Minibinder design against a Bowdeniella uracil DNA glycosylase superfamily protein

The binder covers a largely nonpolar surface formed by several strands and the neighbouring helices and loops, with polar and charged side chains around the rim. This surface belongs to a uracil DNA glycosylase superfamily protein from Bowdeniella, and the sequence here may be a single domain of it.

Target: MTTSVPFSVYQWMRANRAEVASWAVWENPPEVLDPDSQLTTAGVGEVGFFETPTEDDYLAGVGQALQRDIVLVGLNPAGRQDKTGRVVRDVRTFGCFHDTSSVTKDHRLRAVAYHWGLWGGFIVDLDTITVETSSKVAEEKLKSDAKHRDICAQLLDETLGHLEPPRHATVVFLGGSVGDLVEKKQEFRTVFEKYFDSPGVTIWHYSHRDGLNARICNATKVLGSRQDPSGLWVPGRTDRP

Starting minibinder, 66 residues: MPYEEFEKAFKEEYGEEKFEELKEIAKENGLKKAVKYFKKYQEKKGIKDNYAIIAFLLIMNRNYFR

Predicted complex (target, then binder):
């Protein structure tokens, strides 16, 4: 029960990281995770439930789902081209990872979080500065530019310091590039060792062609027993604590 | 809760004895050592299952290291 996110931590994240971090809570998660299912994008872009102007609104709403002992780590914020061709970031509060575009595949992350016990976790990228439509460009900069890595690591250190995760928190790296960077680059490795006793675990990035859910469903019987996350708080559901 | 179901399912798949061994390693030697051992065990059985590792870490996080 020490895993809940205090309103003060939520407020700091909203004030300081709203455009570059988020939480693993979405509208309309799929009720079934099936390797052959076509996952809808409906609801994945809804962020209104993050609007919690008071502590009472927070505790009655999204605060029921948020957990600081689960941390999902991506590479960089997704960039989008506006109508003039410029690459811009999503400026909505906690809009990262909540993109309705089928290209970003955020609806697959929703499905994984809901069915694999990661719901409500904190989501942050290694690089909160670079806005790119290509993860390859972002990855290459992180590999080659030590000054850039140091700045990103300092920002991540500040973020995790405010989150105050328990040392035994579960850390999931979203894609092999993230896991490799944390393992091989001192700037990132030092930050993760500062906050976590547990190793991060790399999974396939949810945008991968082979599909995350197909790999999950073909794994152990543990996957087959993930039948119904009905105890989780979901926005827009008539759930009464 | 999902985590109680994770523990039950994990024990059904890997056996209660293996789970208790992994738990003991995690408590005595740390989560990094337990995961390293579990990865080696999976390799011996011809398995590569990072989701089972996540399940183990969630079980330890929520049920035993609170």
């Amino acid at each position: 029960m020490t895993t809940s996110v205090p309103f003060s931590v939520y407020q700091w994240m909203r004030a300081n990281r709203a455009e570059v971090a988020s939480w693993a809570v979405w509208e309309n998660p799929p009720e079934v995770l099936d390797p052959d299912s076509q996952l809808t994008t409906a609801g994945v872009g809804e962020v209104g439930f993050f609007e919690t102007p008071t502590e009472d609104d927070y505790l009655a709403g999204v605060g029921q789902a948020l957990q600081r002992d689960i941390v999902l780590v991506g590479l960089n914020p997704a960039g989008r081209q506006d109508k003039t061709g410029r690459v811009v970031r999503d400026v909505r509060t906690f809009g990262c990872f909540h993109d309705t575009s089928s290209v970003t595949k955020d609806h697959r992350l929703r499905a994984v979080a809901y069915h694999w016990g990661l719901w409500g976790g904190f989501i942050v990228d290694l690089d909160t500065i670079t806005v790119e439509t290509s993860s390859k460009v972002a990855e290459e900069k992180l590999k080659s530019d030590a000054k850039h890595r140091d700045i990103c690591a300092q920002l991540l250190d500040e973020t995790l310091g405010h989150l105050e995760p328990p040392r035994h928190a579960t850390v999931v790296f979203l894609g092999g590039s993230v896991g490799d960077l944390v393992e091989k680059k001192q700037e990132f490795r030092t930050v993760f060792e500062k906050y976590f006793d547990s190793p991060g675990v790399t999974i396939w990035h949810y945008s991968h062609r082979d599909g995350l859910n197909a790999r999950i469903c073909n794994a152990t019987k543990v996957l087959g027993s993930r039948q119904d996350p009905s105890g989780l708080w979901v926005p827009g559901r008539t759930d009464r604590p | 809760m999902p985590y109680e179901e994770f523990e039950k399912a994990f024990k059904e798949e890997y056996g209660e004895e293996k789970f208790e061994e992994l738990k003991e390693i995690a408590k005595e030697n740390g989560l990094k050592k337990a995961v390293k051992y579990f990865k080696k065990y999976q390799e011996k059985k011809g398995i590569k299952d990072n989701y089972a590792i996540i399940a183990f870490l969630l079980i330890m996080n929520r049920n035993y290291f609170r």

All structures are predicted, and every effect comes from comparing computed interfaces, with nothing measured. Each mutant is made from the working design, the best one up to that point. Edits always refer to the binder.

Mutant 1. Benchmarked against the working design, F6M with F65R ranks far lower for predicted binding. In helix 1, F6 rests on target G117, whereas methionine only grazes target W116 and L223. In the C-terminal loop, R65 stays against target H168 but lacks the backbone hydrogen bond F65 makes to it. A flat ring may cover glycine better than a flexible chain does, though neither edit is isolated.

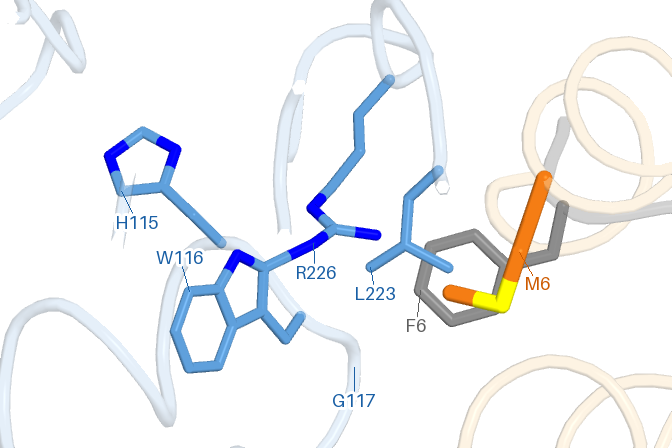
F6M near target W116, G117 and L223, with the old side chain gray, the new one orange and target residues blue. In every panel, a dashed line is a polar contact in that particular model; only those that persist from model to model count as bonds in the text.

Mutant 2. It seems that E5N, L31H and I54W together are very unfavorable to predicted binding. The mutant cannot be placed reliably on the target. Beforehand, E5 has no lasting contact, L31 in helix 3 lies against target H168 and S198, and I54 in helix 4 sits on target V172 and V201. Tryptophan may be too bulky for that strand surface.

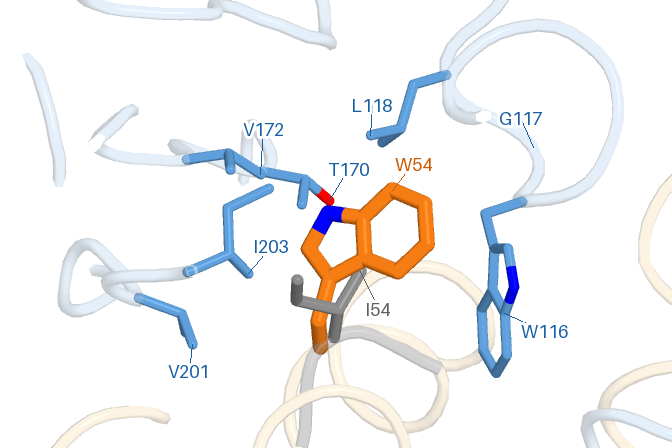
I54W overlaid on the earlier pose, near target V172, V201 and I203.

Mutant 3. If we introduce R66N, the prediction is essentially steady binding. This last residue only brushes the target, at M1 and H168 as arginine and at M1 and T3 as asparagine, so its charge probably matters little. The edit is not kept.

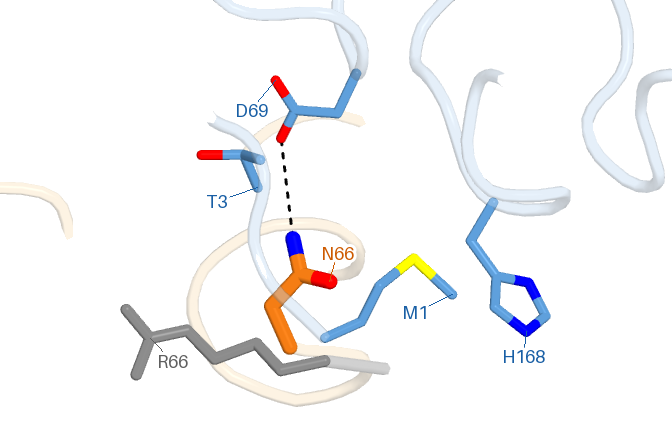
R66N with target M1, T3, D69 and H168.

Mutant 4. D49E and Y51H on the binder: predicted binding sharply down. No dependable pose emerges. Loop residue D49 has only a glancing contact with target T220, while Y51 in helix 4 lies against target W116 and I203. Histidine, smaller and more polar, may cover these hydrophobic residues poorly, but the longer acid could also contribute.

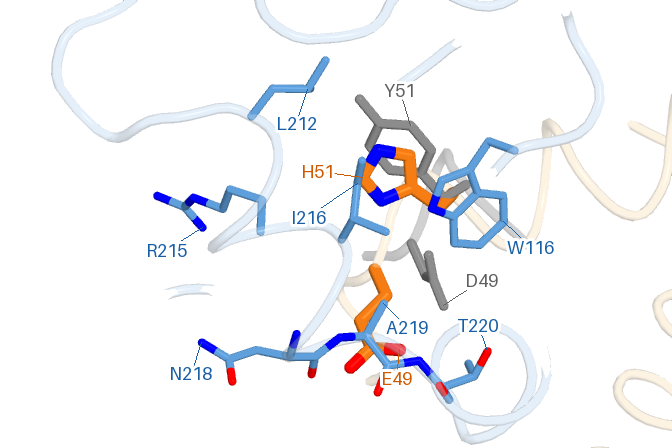
Y51H and D49E overlaid on the earlier pose, near target W116, A219 and T220.

Mutant 5. A quick pass on E13F with A55L suggests they help predicted binding. E13 in helix 1 lies against target K221, and phenylalanine reaches target V222 and L223. A55 in helix 4 scarcely meets target V222, while leucine contacts target W116 and L223. Both plausibly bury more of one hydrophobic patch, and the pair enters the working design.

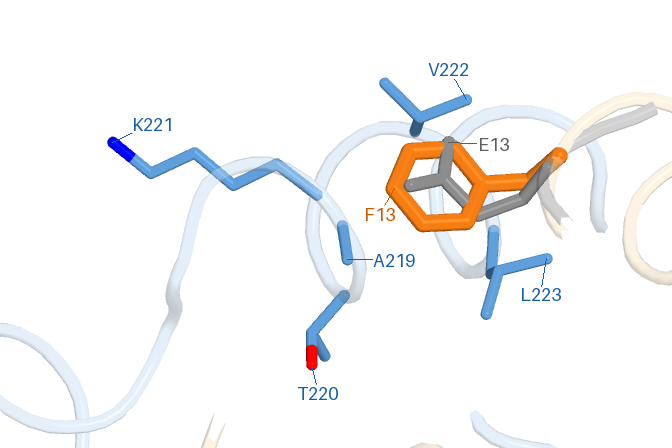
E13F with target K221, V222 and L223.

Mutant 6. Compared with the working design, F10M with D49A ranks far lower for predicted binding. The bound position becomes uncertain, although F10 only skims target L223 and D49 only skims target A219. Such light contacts do not explain the loss; the residues might instead support the binder's own fold.

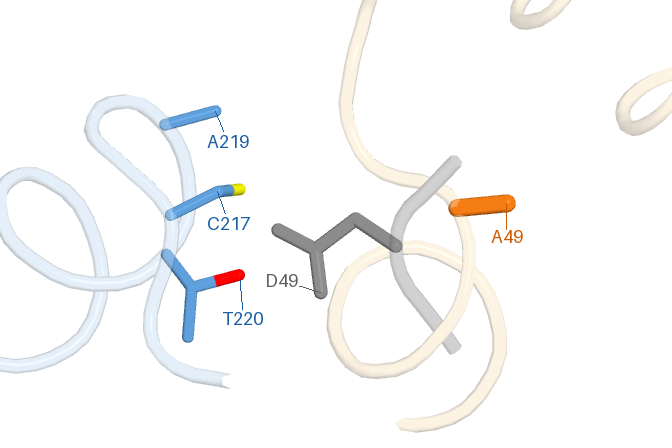
D49A overlaid on the earlier pose, near target C217, A219 and T220.

Mutant 7. N50I and R66V, placed in the working design, appear unfavorable to predicted binding. At the start of helix 4, isoleucine keeps the contact with target V201 but cannot make N50's hydrogen bond to the backbone of target T202. Nearby packing also rearranges. Position 66 stays peripheral, so the missing bond is the likelier cause.

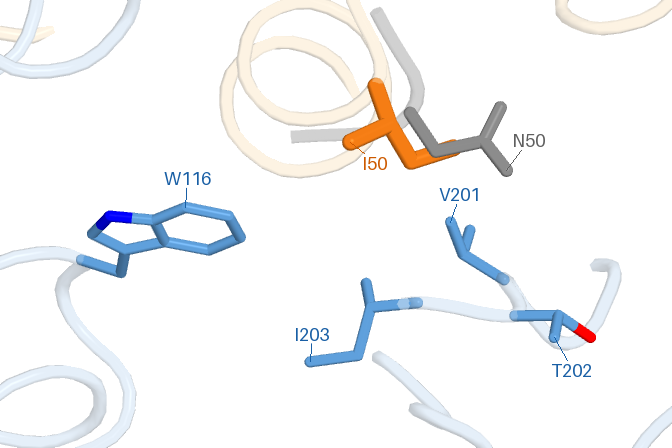
N50I with target V201, T202 and I203.

Mutant 8. If we introduce Y14R, L58I and R62K, we expect much looser binding. The model finds no convincing pose. In the working design, Y14 touches target L223, L58 nestles among target I70, G117, L118 and T170, and R62 bonds to target Q67 and D69. A new charge beside leucine, or a side chain that branches closer to the helix backbone, could disturb this packing.

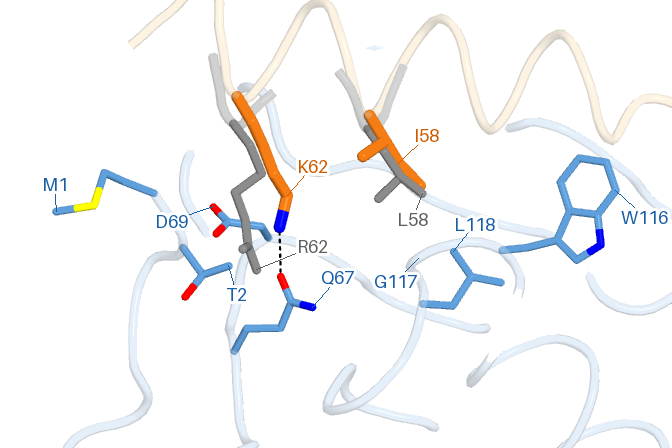
L58I and R62K near target Q67, D69, G117 and L118.

Mutant 9. L57I on the binder: predicted binding down by a wide margin. Yet isoleucine sits more closely on target T170 and V201 than leucine does. Elsewhere, binder N61 trades its hydrogen bond to the backbone of target D69 for one to that of target H168, and binder N50 leaves target V201. The β-branched side chain may nudge helix 4 out of place, so more local contact need not mean a better design.

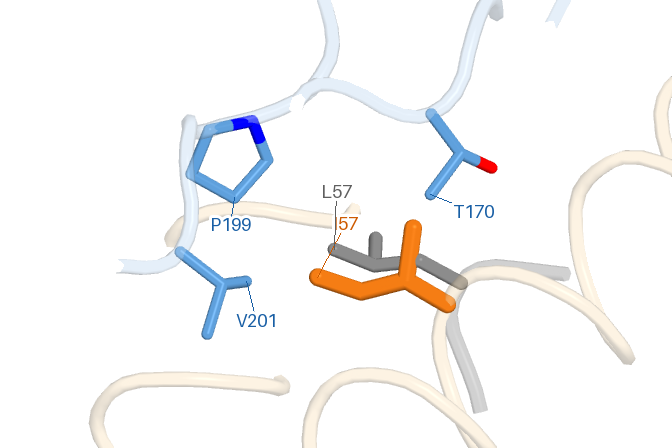
L57I with target T170, P199 and V201.

Mutant 10. At a quick look, Y3V with K32Q seems to hurt predicted binding. Y3 in helix 1 covers target G117 and hydrogen-bonds to its backbone; valine, short and nonpolar, does neither. Both lysine and glutamine at 32 rest on target P199, which points toward the tyrosine as the costlier loss.

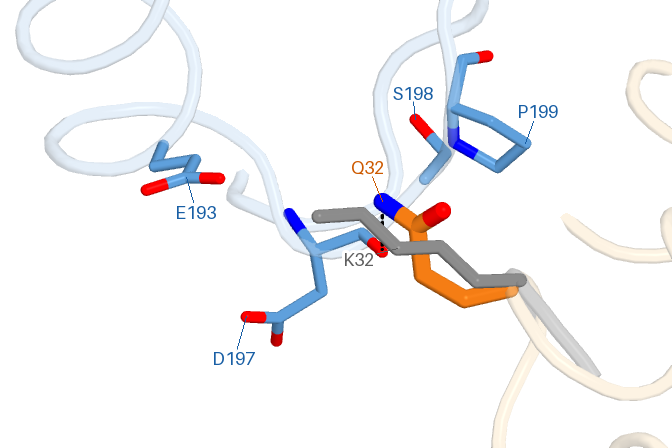
K32Q with target E193, D197, S198 and P199.

Mutant 11. Set against the working design, P2I ranks higher for predicted binding. Proline lies on target Q227, while isoleucine only brushes target G117, D228 and P229. The benefit may be indirect, with the binder settling differently: its F6 gains contact with target L223, and its L55 with target V222. P2I is carried forward.

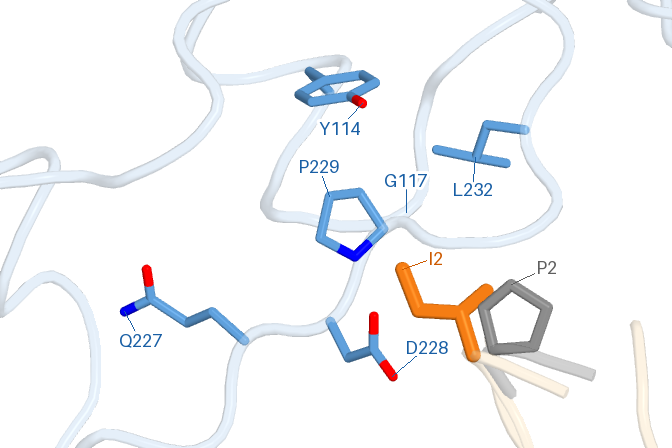
P2I with target G117, Q227, D228 and P229.

Mutant 12. It seems that F65L is inconsequential for predicted binding. Leucine still leans on target H168, though the backbone hydrogen bond disappears. That bond therefore looks dispensable, and its loss is unlikely to account for mutant 1. The working design keeps F65.

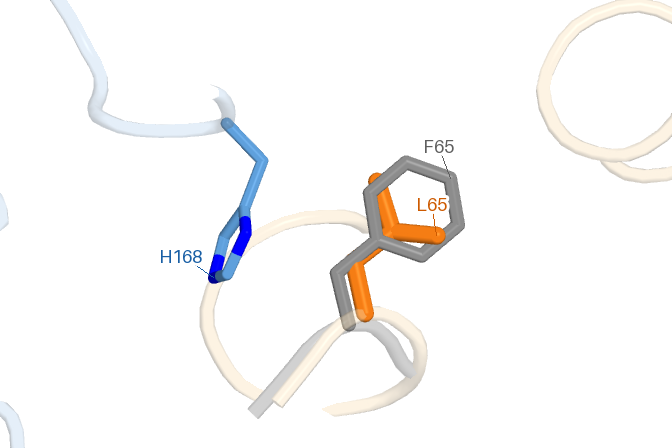
F65L beside target H168.

Mutant 13. With F13S, Y51L and L58M introduced, the model predicts far looser binding. It gives no trustworthy pose. Three well-packed residues change at once: F13 on target K221 and V222, Y51 on target I203, A219 and T220, and L58 in the hollow by target I70 and L118. Losing two aromatic rings probably costs buried surface, but the blame cannot be divided.

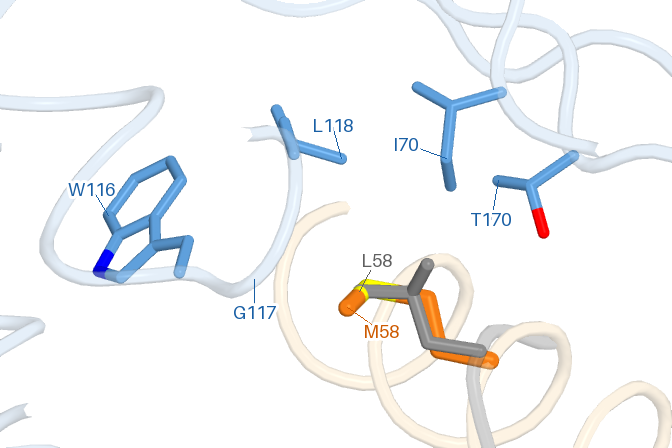
L58M with target I70, G117, L118 and T170.

Mutant 14. I54V, R62K and R66N on the binder: predicted binding up. Valine keeps the contacts with target V172 and V201 using less bulk. Lysine preserves the hydrogen bond to target Q67 and the salt bridge to target D69, and N66 remains marginal. The contacts do not reveal which edit helps, and all three are kept. Since lysine is tolerated here, Y14R or L58I is the likelier problem in mutant 8.

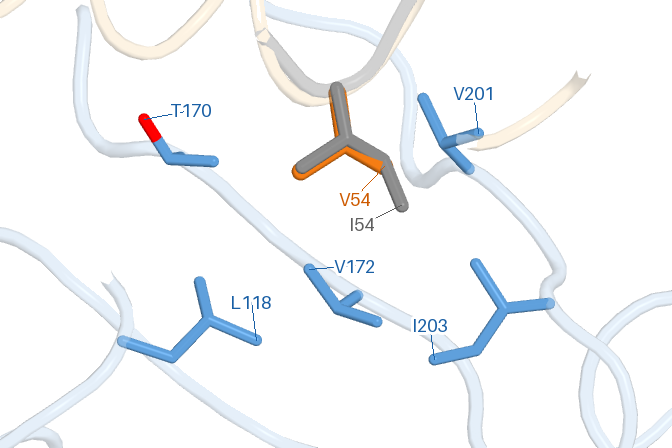
I54V with target L118, V172, V201 and I203.

Mutant 15. A first look at Y3R, Y51N and L55A suggests they badly hurt predicted binding. The binder shifts, and none of the new residues holds a contact. Y3 gives up target G117, Y51 gives up target W116, I203, A219 and T220, and L55 gives up target T220, V222 and L223. Charged, polar or tiny replacements presumably leave too little hydrophobic surface to anchor the pose.

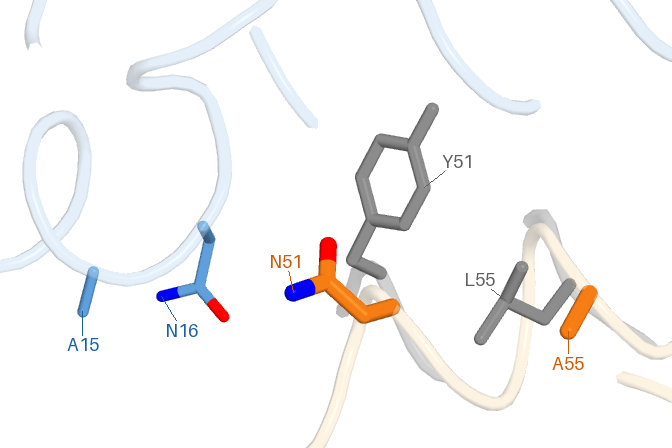
Y51N and L55A near target A15 and N16, with the old binder superposed on the new pose.

Mutant 16. Relative to the working design, L57I with N61S and N66V ranks far lower for predicted binding. The binder moves, and all three positions end up without stable contacts. Serine may be too short to replace N61's hydrogen bonds to target D69, H168 and T170. However, L57I, which here loses target P199, is already very costly alone, so serine's share is unknown.

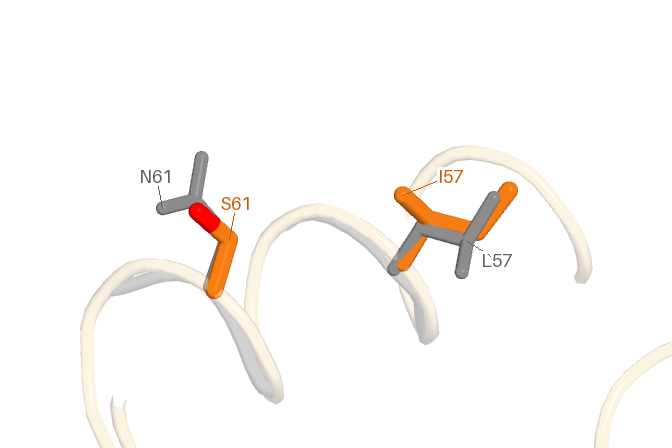
N61S and L57I, with the old binder superposed on the new pose and no target residue close enough to draw.

Mutant 17. Y3R, L31M and L55I together look strongly unfavorable to predicted binding. Arginine again fails to hold target G117. Methionine at 31 slides from target H168 toward P199, and isoleucine at 55 retains target L223 but loses T220 and V222. Binder N61 also drops its hydrogen bond to target H168. Several small misfits may add up.

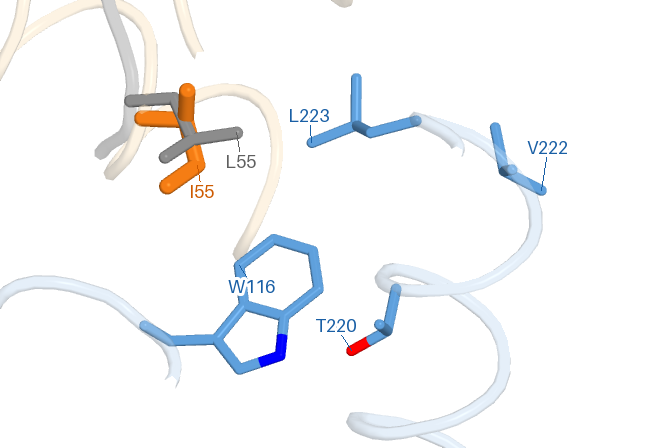
L55I with target W116, T220, V222 and L223.

The best design overall is mutant 14, which carries P2I, E13F, I54V, A55L, R62K and R66N. Its predicted binding is far better than the start's, and its interface is modelled with confidence.

Final design: MIYEEFEKAFKEFYGEEKFEELKEIAKENGLKKAVKYFKKYQEKKGIKDNYAIVLFLLIMNKNYFN

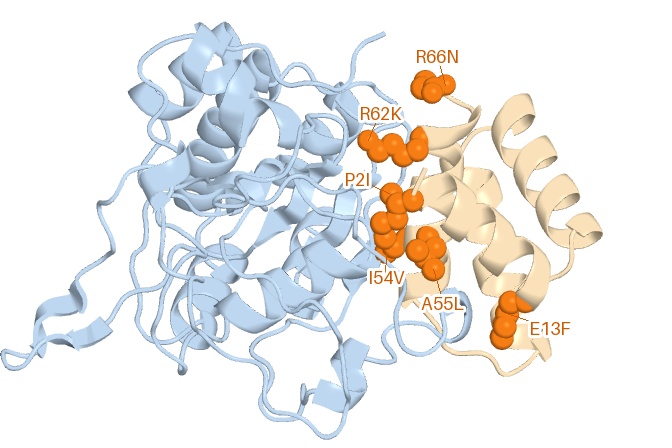
The final complex, with the target pale blue, the binder pale orange and side chains that differ from the start as orange spheres.

The predictions favor a hydrophobic core on helix 4: tyrosine at 51 against target W116 and I203, a compact aliphatic residue at 54 on target V172 and V201, and leucines at 55, 57 and 58. Helix 1 extends this core, with Y3 and F6 over target G117 and F13 beside target V222. Larger nonpolar residues at 13 and 55 are favored as a pair, and isoleucine is preferred to proline at 2.

Around the core, the favored designs keep N50 bonded to the backbone of target T202, N61 bonded to target D69, H168 and T170, and a positive residue at 62 opposite target D69. Position 65 accepts leucine and 66 accepts asparagine. The predictions argue most directly against isoleucine at 57. On the weaker evidence of combined edits, they also argue against removing the aromatic rings at 3, 6 and 51, putting tryptophan at 54, or replacing the leucines at 55 and 58, even with isoleucine.